Mutating a minibinder against an IclR family regulator

The target was a DNA-binding IclR family transcriptional regulator from Pseudomonadota.

Target sequence: MIEQLFHFQSRWKEELVVSGSGGSFVLELPMGVLSAYLPTEAEWRRRAPEWTRSLWPELKRELEKWCHENNAQFYVDPSAGVYSL

Starting minibinder sequence: SAAELAALVERMFAIYFRNMPDDRDFYRLAIRILLADAEGSADEKILLSLSRNVDRLSPEDKRALLRIFIKYPAAQEKLRLARRAEREREARQ

The two are predicted to dock like this:
Amino acid sequence: MIEQLFHFQSRWKEELVVSGSGGSFVLELPMGVLSAYLPTEAEWRRRAPEWTRSLWPELKRELEKWCHENNAQFYVDPSAGVYSL
Amino acid sequence: SAAELAALVERMFAIYFRNMPDDRDFYRLAIRILLADAEGSADEKILLSLSRNVDRLSPEDKRALLRIFIKYPAAQEKLRLARRAEREREARQ
């Protein structure tokens, strides 16, 4: 439980719900090749929930770990979505 | 390998379909997109059968759909973009 800021849970329909101290948001989890998509850090500063804007490095690290645990591919993509619940 | 593909299908089934409401509009979209790319293949016959039974897909039918879907990268991309567009529309509402 050390140093984990985010909790990840898949839900219908191709959504990855990400929760933390400031709330929750949704990333894409496209069905095709099992894969998660994270916006670039530049796009994160522009579009992400305010409480997460300085946390992109931690989010990337923790999402990569989740992908590894689930044998999912991981992509950083400037066009990837970030959505509110 | 066949073992790697089977493991991928099971992980996808667990991630995407466990505790999922039956959403036949999603399956119709996925099948329609796949049919365009699978025309003339053995997969086409399977997809047409799944389409006829879209209201009552069994867990094994859903696994069959996933086994086909992973073979068609263009269909995967089409579905990804369609879902992104749908989510963007929902976000504006």
């Amino acid at each position: 439980m050390i140093e984990q800021l985010f909790h990840f849970q898949s839900r219908w329909k191709e959504e990855l719900v990400v929760s933390g101290s400031g709330g929750s948001f949704v990333l894409e989890l496209p069905m095709g090749v099992l894969s998660a998509y994270l916006p670039t850090e530049a796009e994160w500063r522009r579009r992400a929930p305010e409480w997460t804007r300085s946390l992109w490095p931690e989010l990337k690290r923790e999402l990569e770990k989740w992908c590894h645990e689930n044998n999912a591919q991981f992509y950083v993509d400037p066009s990837a979505g970030v959505y509110s619940l | 390998s066949a073992a790697e593909l089977a493991a991928l299908v099971e992980r996808m089934f667990a991630i995407y379909f466990r505790n999922m409401p039956d959403d036949r509009d999603f399956y119709r979209l996925a099948i329609r997109i796949l049919l365009a790319d699978a025309e003339g293949s053995a997969d086409e016959k399977i997809l047409l059968s799944l389409s006829r039974n879209v209201d009552r897909l069994s867990p094994e039918d859903k696994r069959a759909l996933l086994r086909i879907f992973i073979k068609y990268p263009a269909a995967q991309e089409k579905l990804r973009l369609a879902r992104r567009a749908e989510r963007e529309r929902e976000a504006r509402q």

All structures and effects on binding described here were computed predictions, and none was measured in a laboratory.

The first trial, I15Y+I70L, lowered predicted affinity. I15, on the binder's first helix, had rested against target L34 and hydrogen bonded through its backbone to target S10, while I70 on helix 4 only grazed target G32. The variant could not be placed reliably on the target, so the cause stayed unclear, and the starting design was kept.

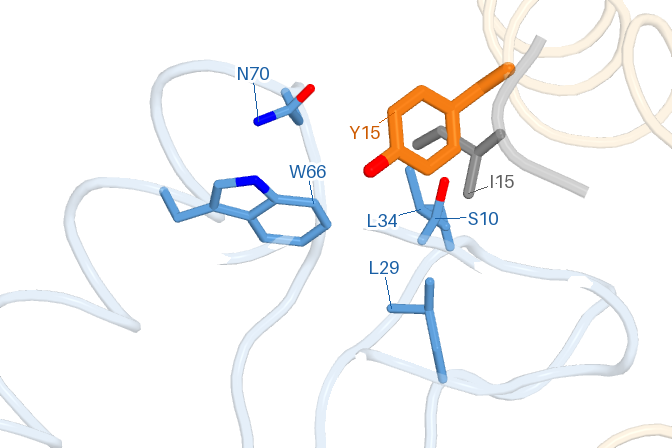
I15Y is shown with the old side chain gray, the new one orange, and target S10, L29, L34, W66 and N70 blue. Throughout, dashed lines are the polar contacts of just the one model drawn; the text follows the consensus of the predictions, so the two can differ.

R83Q+R84L, on helix 5, was strongly disfavored by the calculation. R83 had formed a salt bridge with target E14 and a hydrogen bond to the backbone of target K13, and R84 had engaged target E28 and S79. No dependable binding mode emerged. Removing positive charges opposite glutamates was a plausible cause, though neither mutation was tested alone.

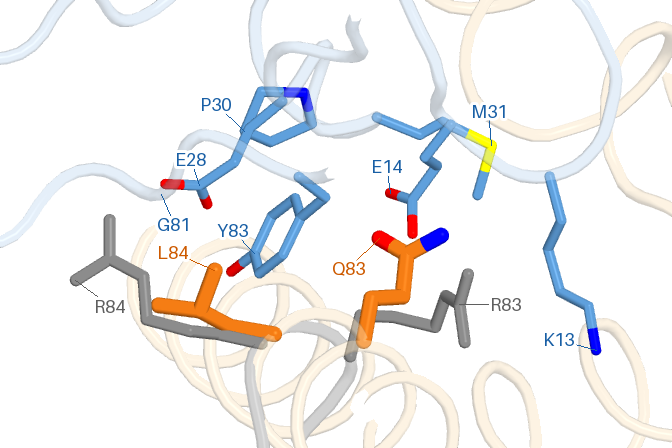
R83Q+R84L is overlaid on the earlier pose, near target K13, E14 and E28.

With I15T+A91E, predicted affinity rose, and this became the best design so far. The smaller T15 only brushed target S10, L29 and L34. On helix 5, where alanine had made no lasting contact, E91 lay against target Y83 and hydrogen bonded to target S84, including its backbone. Binder R80 also gained a salt bridge to target D77, while R84 lost its own to target E28. The longer reach of E91 seemed the likelier benefit, but the two mutations came together.

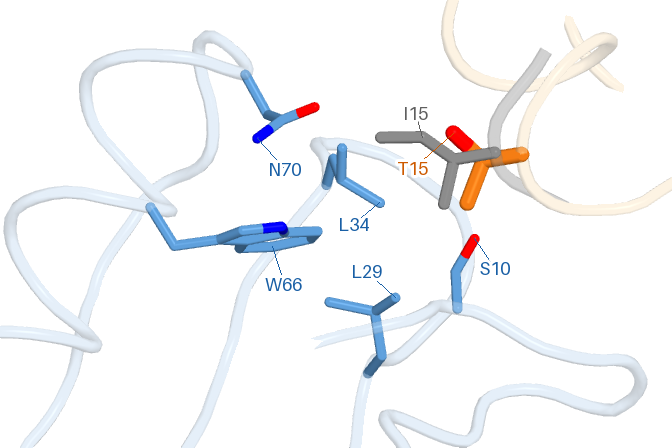
I15T is shown near target S10, L29 and L34.

L8Q+F26Y was expected to enhance affinity further and was carried forward. Position 8 on helix 1 stayed at the fringe of the interface. On helix 2, Y26 kept the phenylalanine's packing against target W12, K13, E14 and M31 and added a hydrogen bond to E14. A hydroxyl on an already seated ring suits a neighboring carboxylate, although a contribution from Q8 could not be excluded.

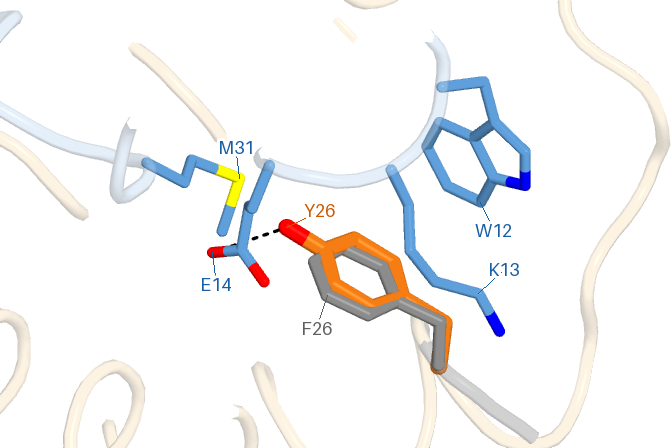
F26Y is shown among target W12, K13, E14 and M31.

With D23G+F69N, predicted affinity fell sharply. D23, in the loop between the first two helices, had packed against and hydrogen bonded to target W12 while pairing with target K13, and glycine kept none of this. On helix 4, F69 had covered target M31, which asparagine hardly reached. Either loss could have mattered, and both mutations were dropped.

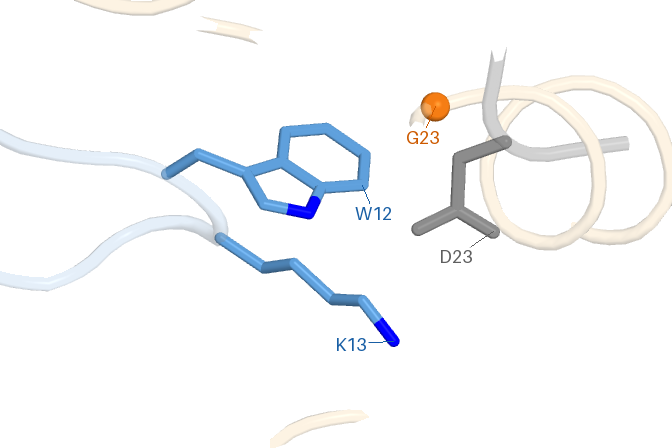
D23G is shown beside target W12 and K13.

The next trial, D23Y alone, was also expected to hurt badly. Tyrosine leaned on target K13 but gave up the salt bridge and the hold on target W12, and binder Y26 lost its packing against K13. New salt bridges from binder R84 did not compensate. Together with the glycine variant, this suggested a need for a short, acidic side chain here.

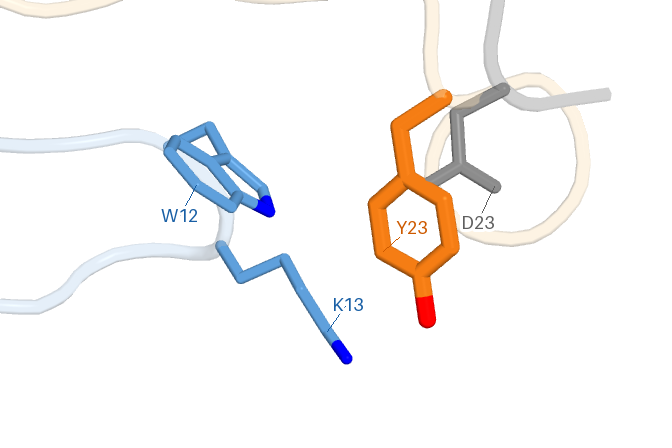
D23Y is shown with target W12 and K13.

R11N on helix 1 left predicted affinity essentially unchanged. The arginine had only skimmed target N70 and N71, and the asparagine hydrogen bonded to the backbone of N70. Such a bond at the rim may do little more than replace one to water. The binder kept R11.

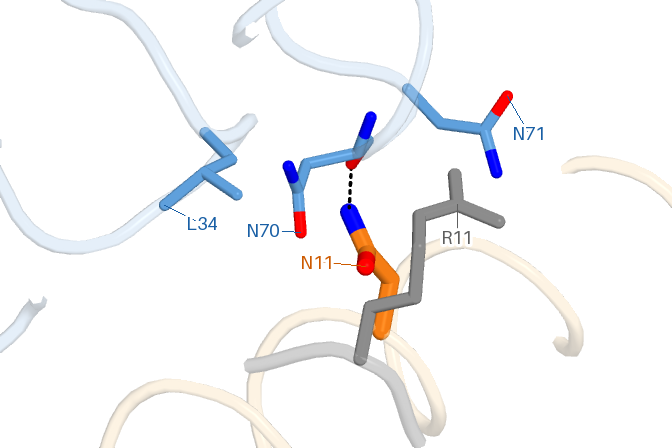
R11N is shown near target L34, N70 and N71.

M12Y+R80Y was heavily disfavored by the calculation. On helix 1, position 12 traded contact with target G32 for M31 and L34. On helix 5, R80 had lain across target E28, P30 and Y37, with salt bridges to E28 and D77. Tyrosine preserved the packing and hydrogen bonded to E28, but could not pair charges. That loss, or the added bulk at position 12, may have been responsible.

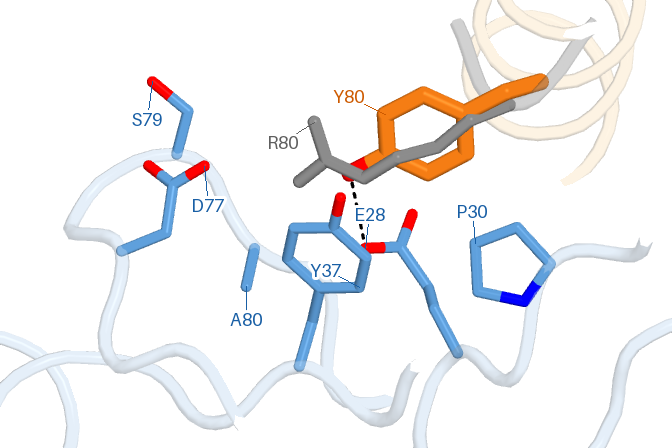
R80Y is shown with target E28, P30, Y37 and D77.

M20A, in the loop after helix 1, was expected to help and joined the best design so far. Alanine still touched target W12, as methionine had. Elsewhere, binder E86 gained a salt bridge to target K13, and binder I70 lost its packing against target G32. A small side chain may have let the loop settle more easily around the tryptophan, but the contacts offered no clear explanation.

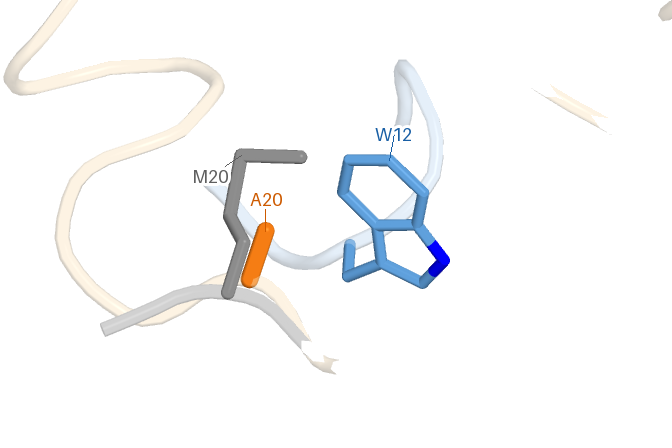
M20A is shown next to target W12.

M12N+Y27L reduced predicted affinity and was set aside. N12 stayed against target G32 and added a hydrogen bond to its backbone, while leucine on helix 2 lost the light touch Y27 had made on target W12. These small changes did not clearly account for the result, and the tyrosine may also have supported the binder's own fold.

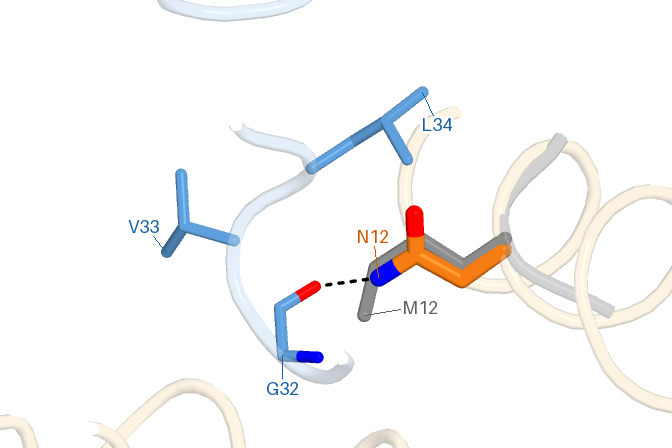
M12N is shown by target G32, V33 and L34.

P21W+R80N was expected to reduce affinity greatly. In the binder's loop, P21 had sat against target W12, and R80 had bridged target E28 and D77. The variant had no trustworthy placement. Asparagine lacks both the reach and the charge of arginine, and replacing proline with tryptophan could have reshaped the loop, so either might have been at fault.

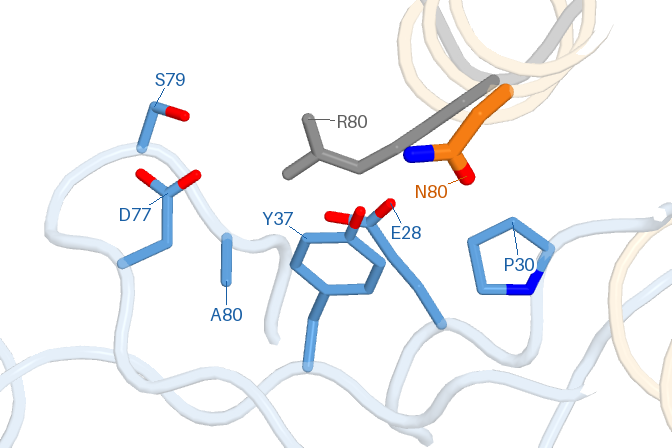
R80N is superimposed on the earlier pose, with target E28, P30, Y37 and D77.

E91S alone brought a steep fall in predicted affinity. Serine made no persistent contact, losing the glutamate's packing against target Y83 and its hydrogen bonds to target S84. Along the same helix, binder R83, E86 and R87 lost interactions with target E15, K13 and S84, respectively. This supported the idea that E91 anchored the end of helix 5.

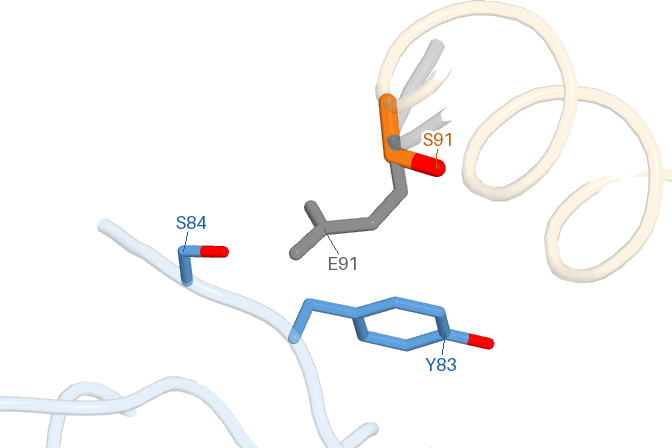
E91S is shown with target Y83 and S84.

Q76V+E91N was likewise strongly disfavored in the calculation. Valine, earlier in helix 5, still met target G32 but could not reproduce the glutamine's hydrogen bond to the backbone of target V33. N91 kept a hydrogen bond to target S84, yet lost the one to its backbone and the packing against target Y83. A shorter, neutral residue again looked a poor substitute for E91, though Q76V may have shared the cost.

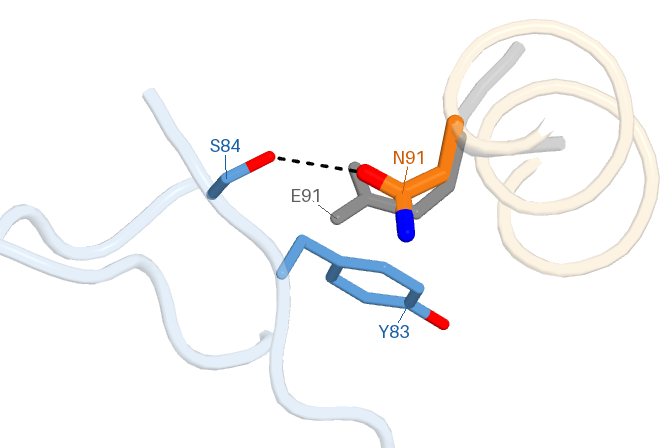
E91N is shown beside target Y83 and S84.

After A20R+I70V, predicted affinity dropped markedly. Arginine hydrogen bonded to target S10 and lay against target R11 and W12, while position 70 remained marginal. The extra contact put a positive charge beside the target's own arginine, which may have been costly. The result also fit a preference for a small residue at position 20, without ruling out harm from the valine.

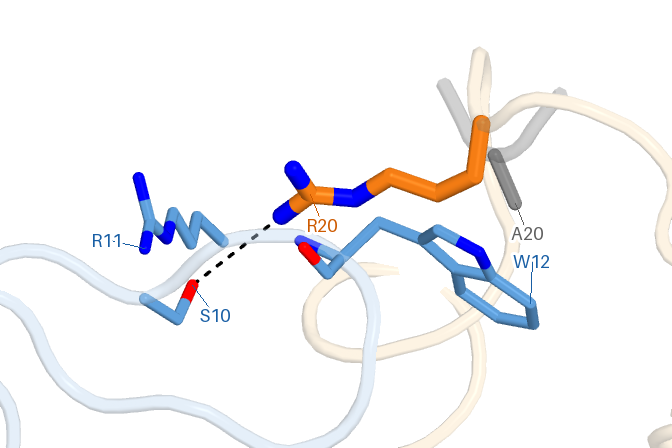
A20R is shown near target S10, R11 and W12.

Y16Q on helix 1 was expected to hurt. The tyrosine had spread across target E14, L29, P30, M31 and L34 and hydrogen bonded to the backbone of L29 and P30. Glutamine retained only the bond to L29, suggesting that this largely nonpolar patch needed the ring as well as a polar tip. Y16 stayed.

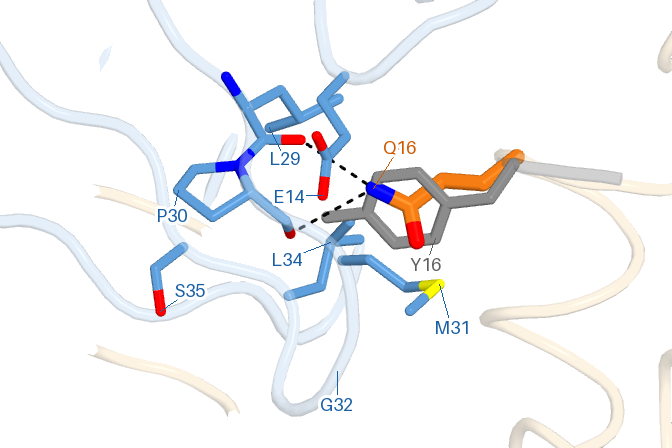
Y16Q is shown among target E14, L29, P30, M31 and L34.

L66F+R80I caused a large fall in predicted affinity and was discarded. L66 on helix 4 had rested on target M31, while R80 had paired with target E28 and D77 and lain over P30 and Y37. The variant's position on the target was too uncertain to interpret. Isoleucine cannot form salt bridges, and phenylalanine may have crowded M31, but the two effects could not be separated.

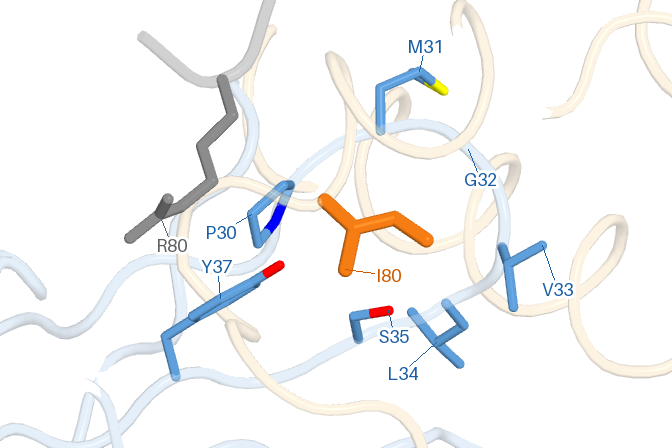
R80I is laid onto the earlier pose, near target P30, M31, S35 and Y37.

M12N+T15L raised predicted affinity and was kept. N12 again hydrogen bonded to the backbone of target G32. L15 preserved the threonine's backbone hydrogen bond to target S10 and its contact with target L34, and added packing against S10. Since M12N had been disfavored alongside Y27L, the accompanying mutation probably made the difference, and the value of N12 itself remained unresolved.

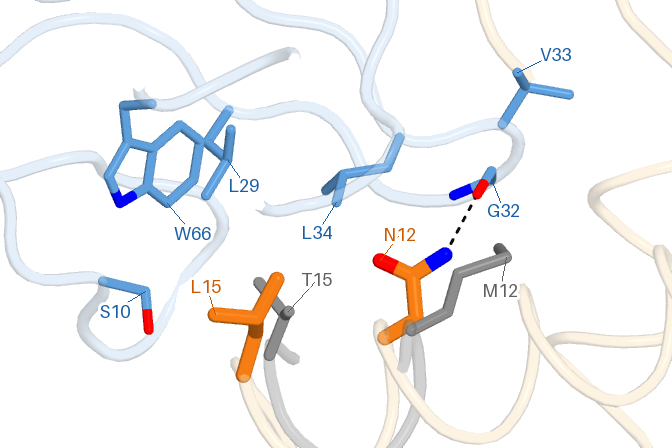
M12N+T15L is shown with target S10, G32 and L34.

That last variant was the best design overall, with predicted affinity far above the starting design's. It differed from the start by L8Q+M12N+I15L+M20A+F26Y+A91E.

Final minibinder sequence: SAAELAAQVERNFALYFRNAPDDRDYYRLAIRILLADAEGSADEKILLSLSRNVDRLSPEDKRALLRIFIKYPAAQEKLRLARRAEREREERQ

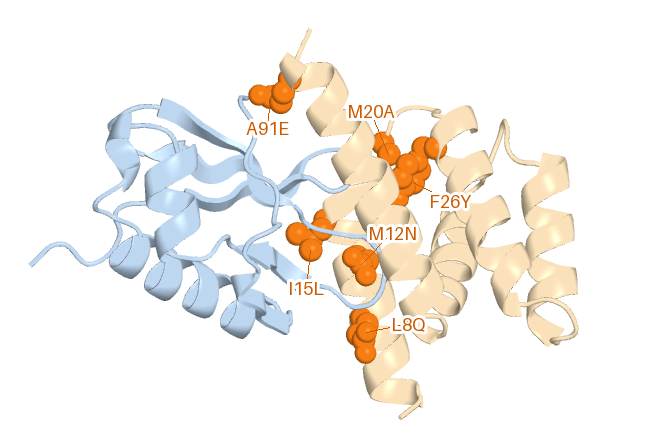
The final complex is shown with the target pale blue, the binder pale orange, and the side chains that differ from the start as orange spheres.

The predictions favored a binder that covered the target's exposed loops with aromatic and nonpolar side chains. Tyrosine suited position 16, over target L29 and L34, and apparently position 26, where it met target W12 and M31 and hydrogen bonded to E14. Around target W12, the preferred residues were a small alanine at 20 and an aspartate at 23 that also paired with target K13. Leucine at 15 was favored together with asparagine at 12. Along helix 5, the favored designs kept arginines at 80, 83, 84 and 87 beside the target's acidic E14, E15, E28 and D77, with a glutamate at 91 to reach target Y83 and S84.

The predictions argued against losing the ring at 16, replacing the aspartate at 23, or putting a short, neutral residue at 91. Removing the arginine at 80 or those at 83 and 84, or adding one at 20 beside target R11, was also disfavored, although that evidence came only from paired mutations.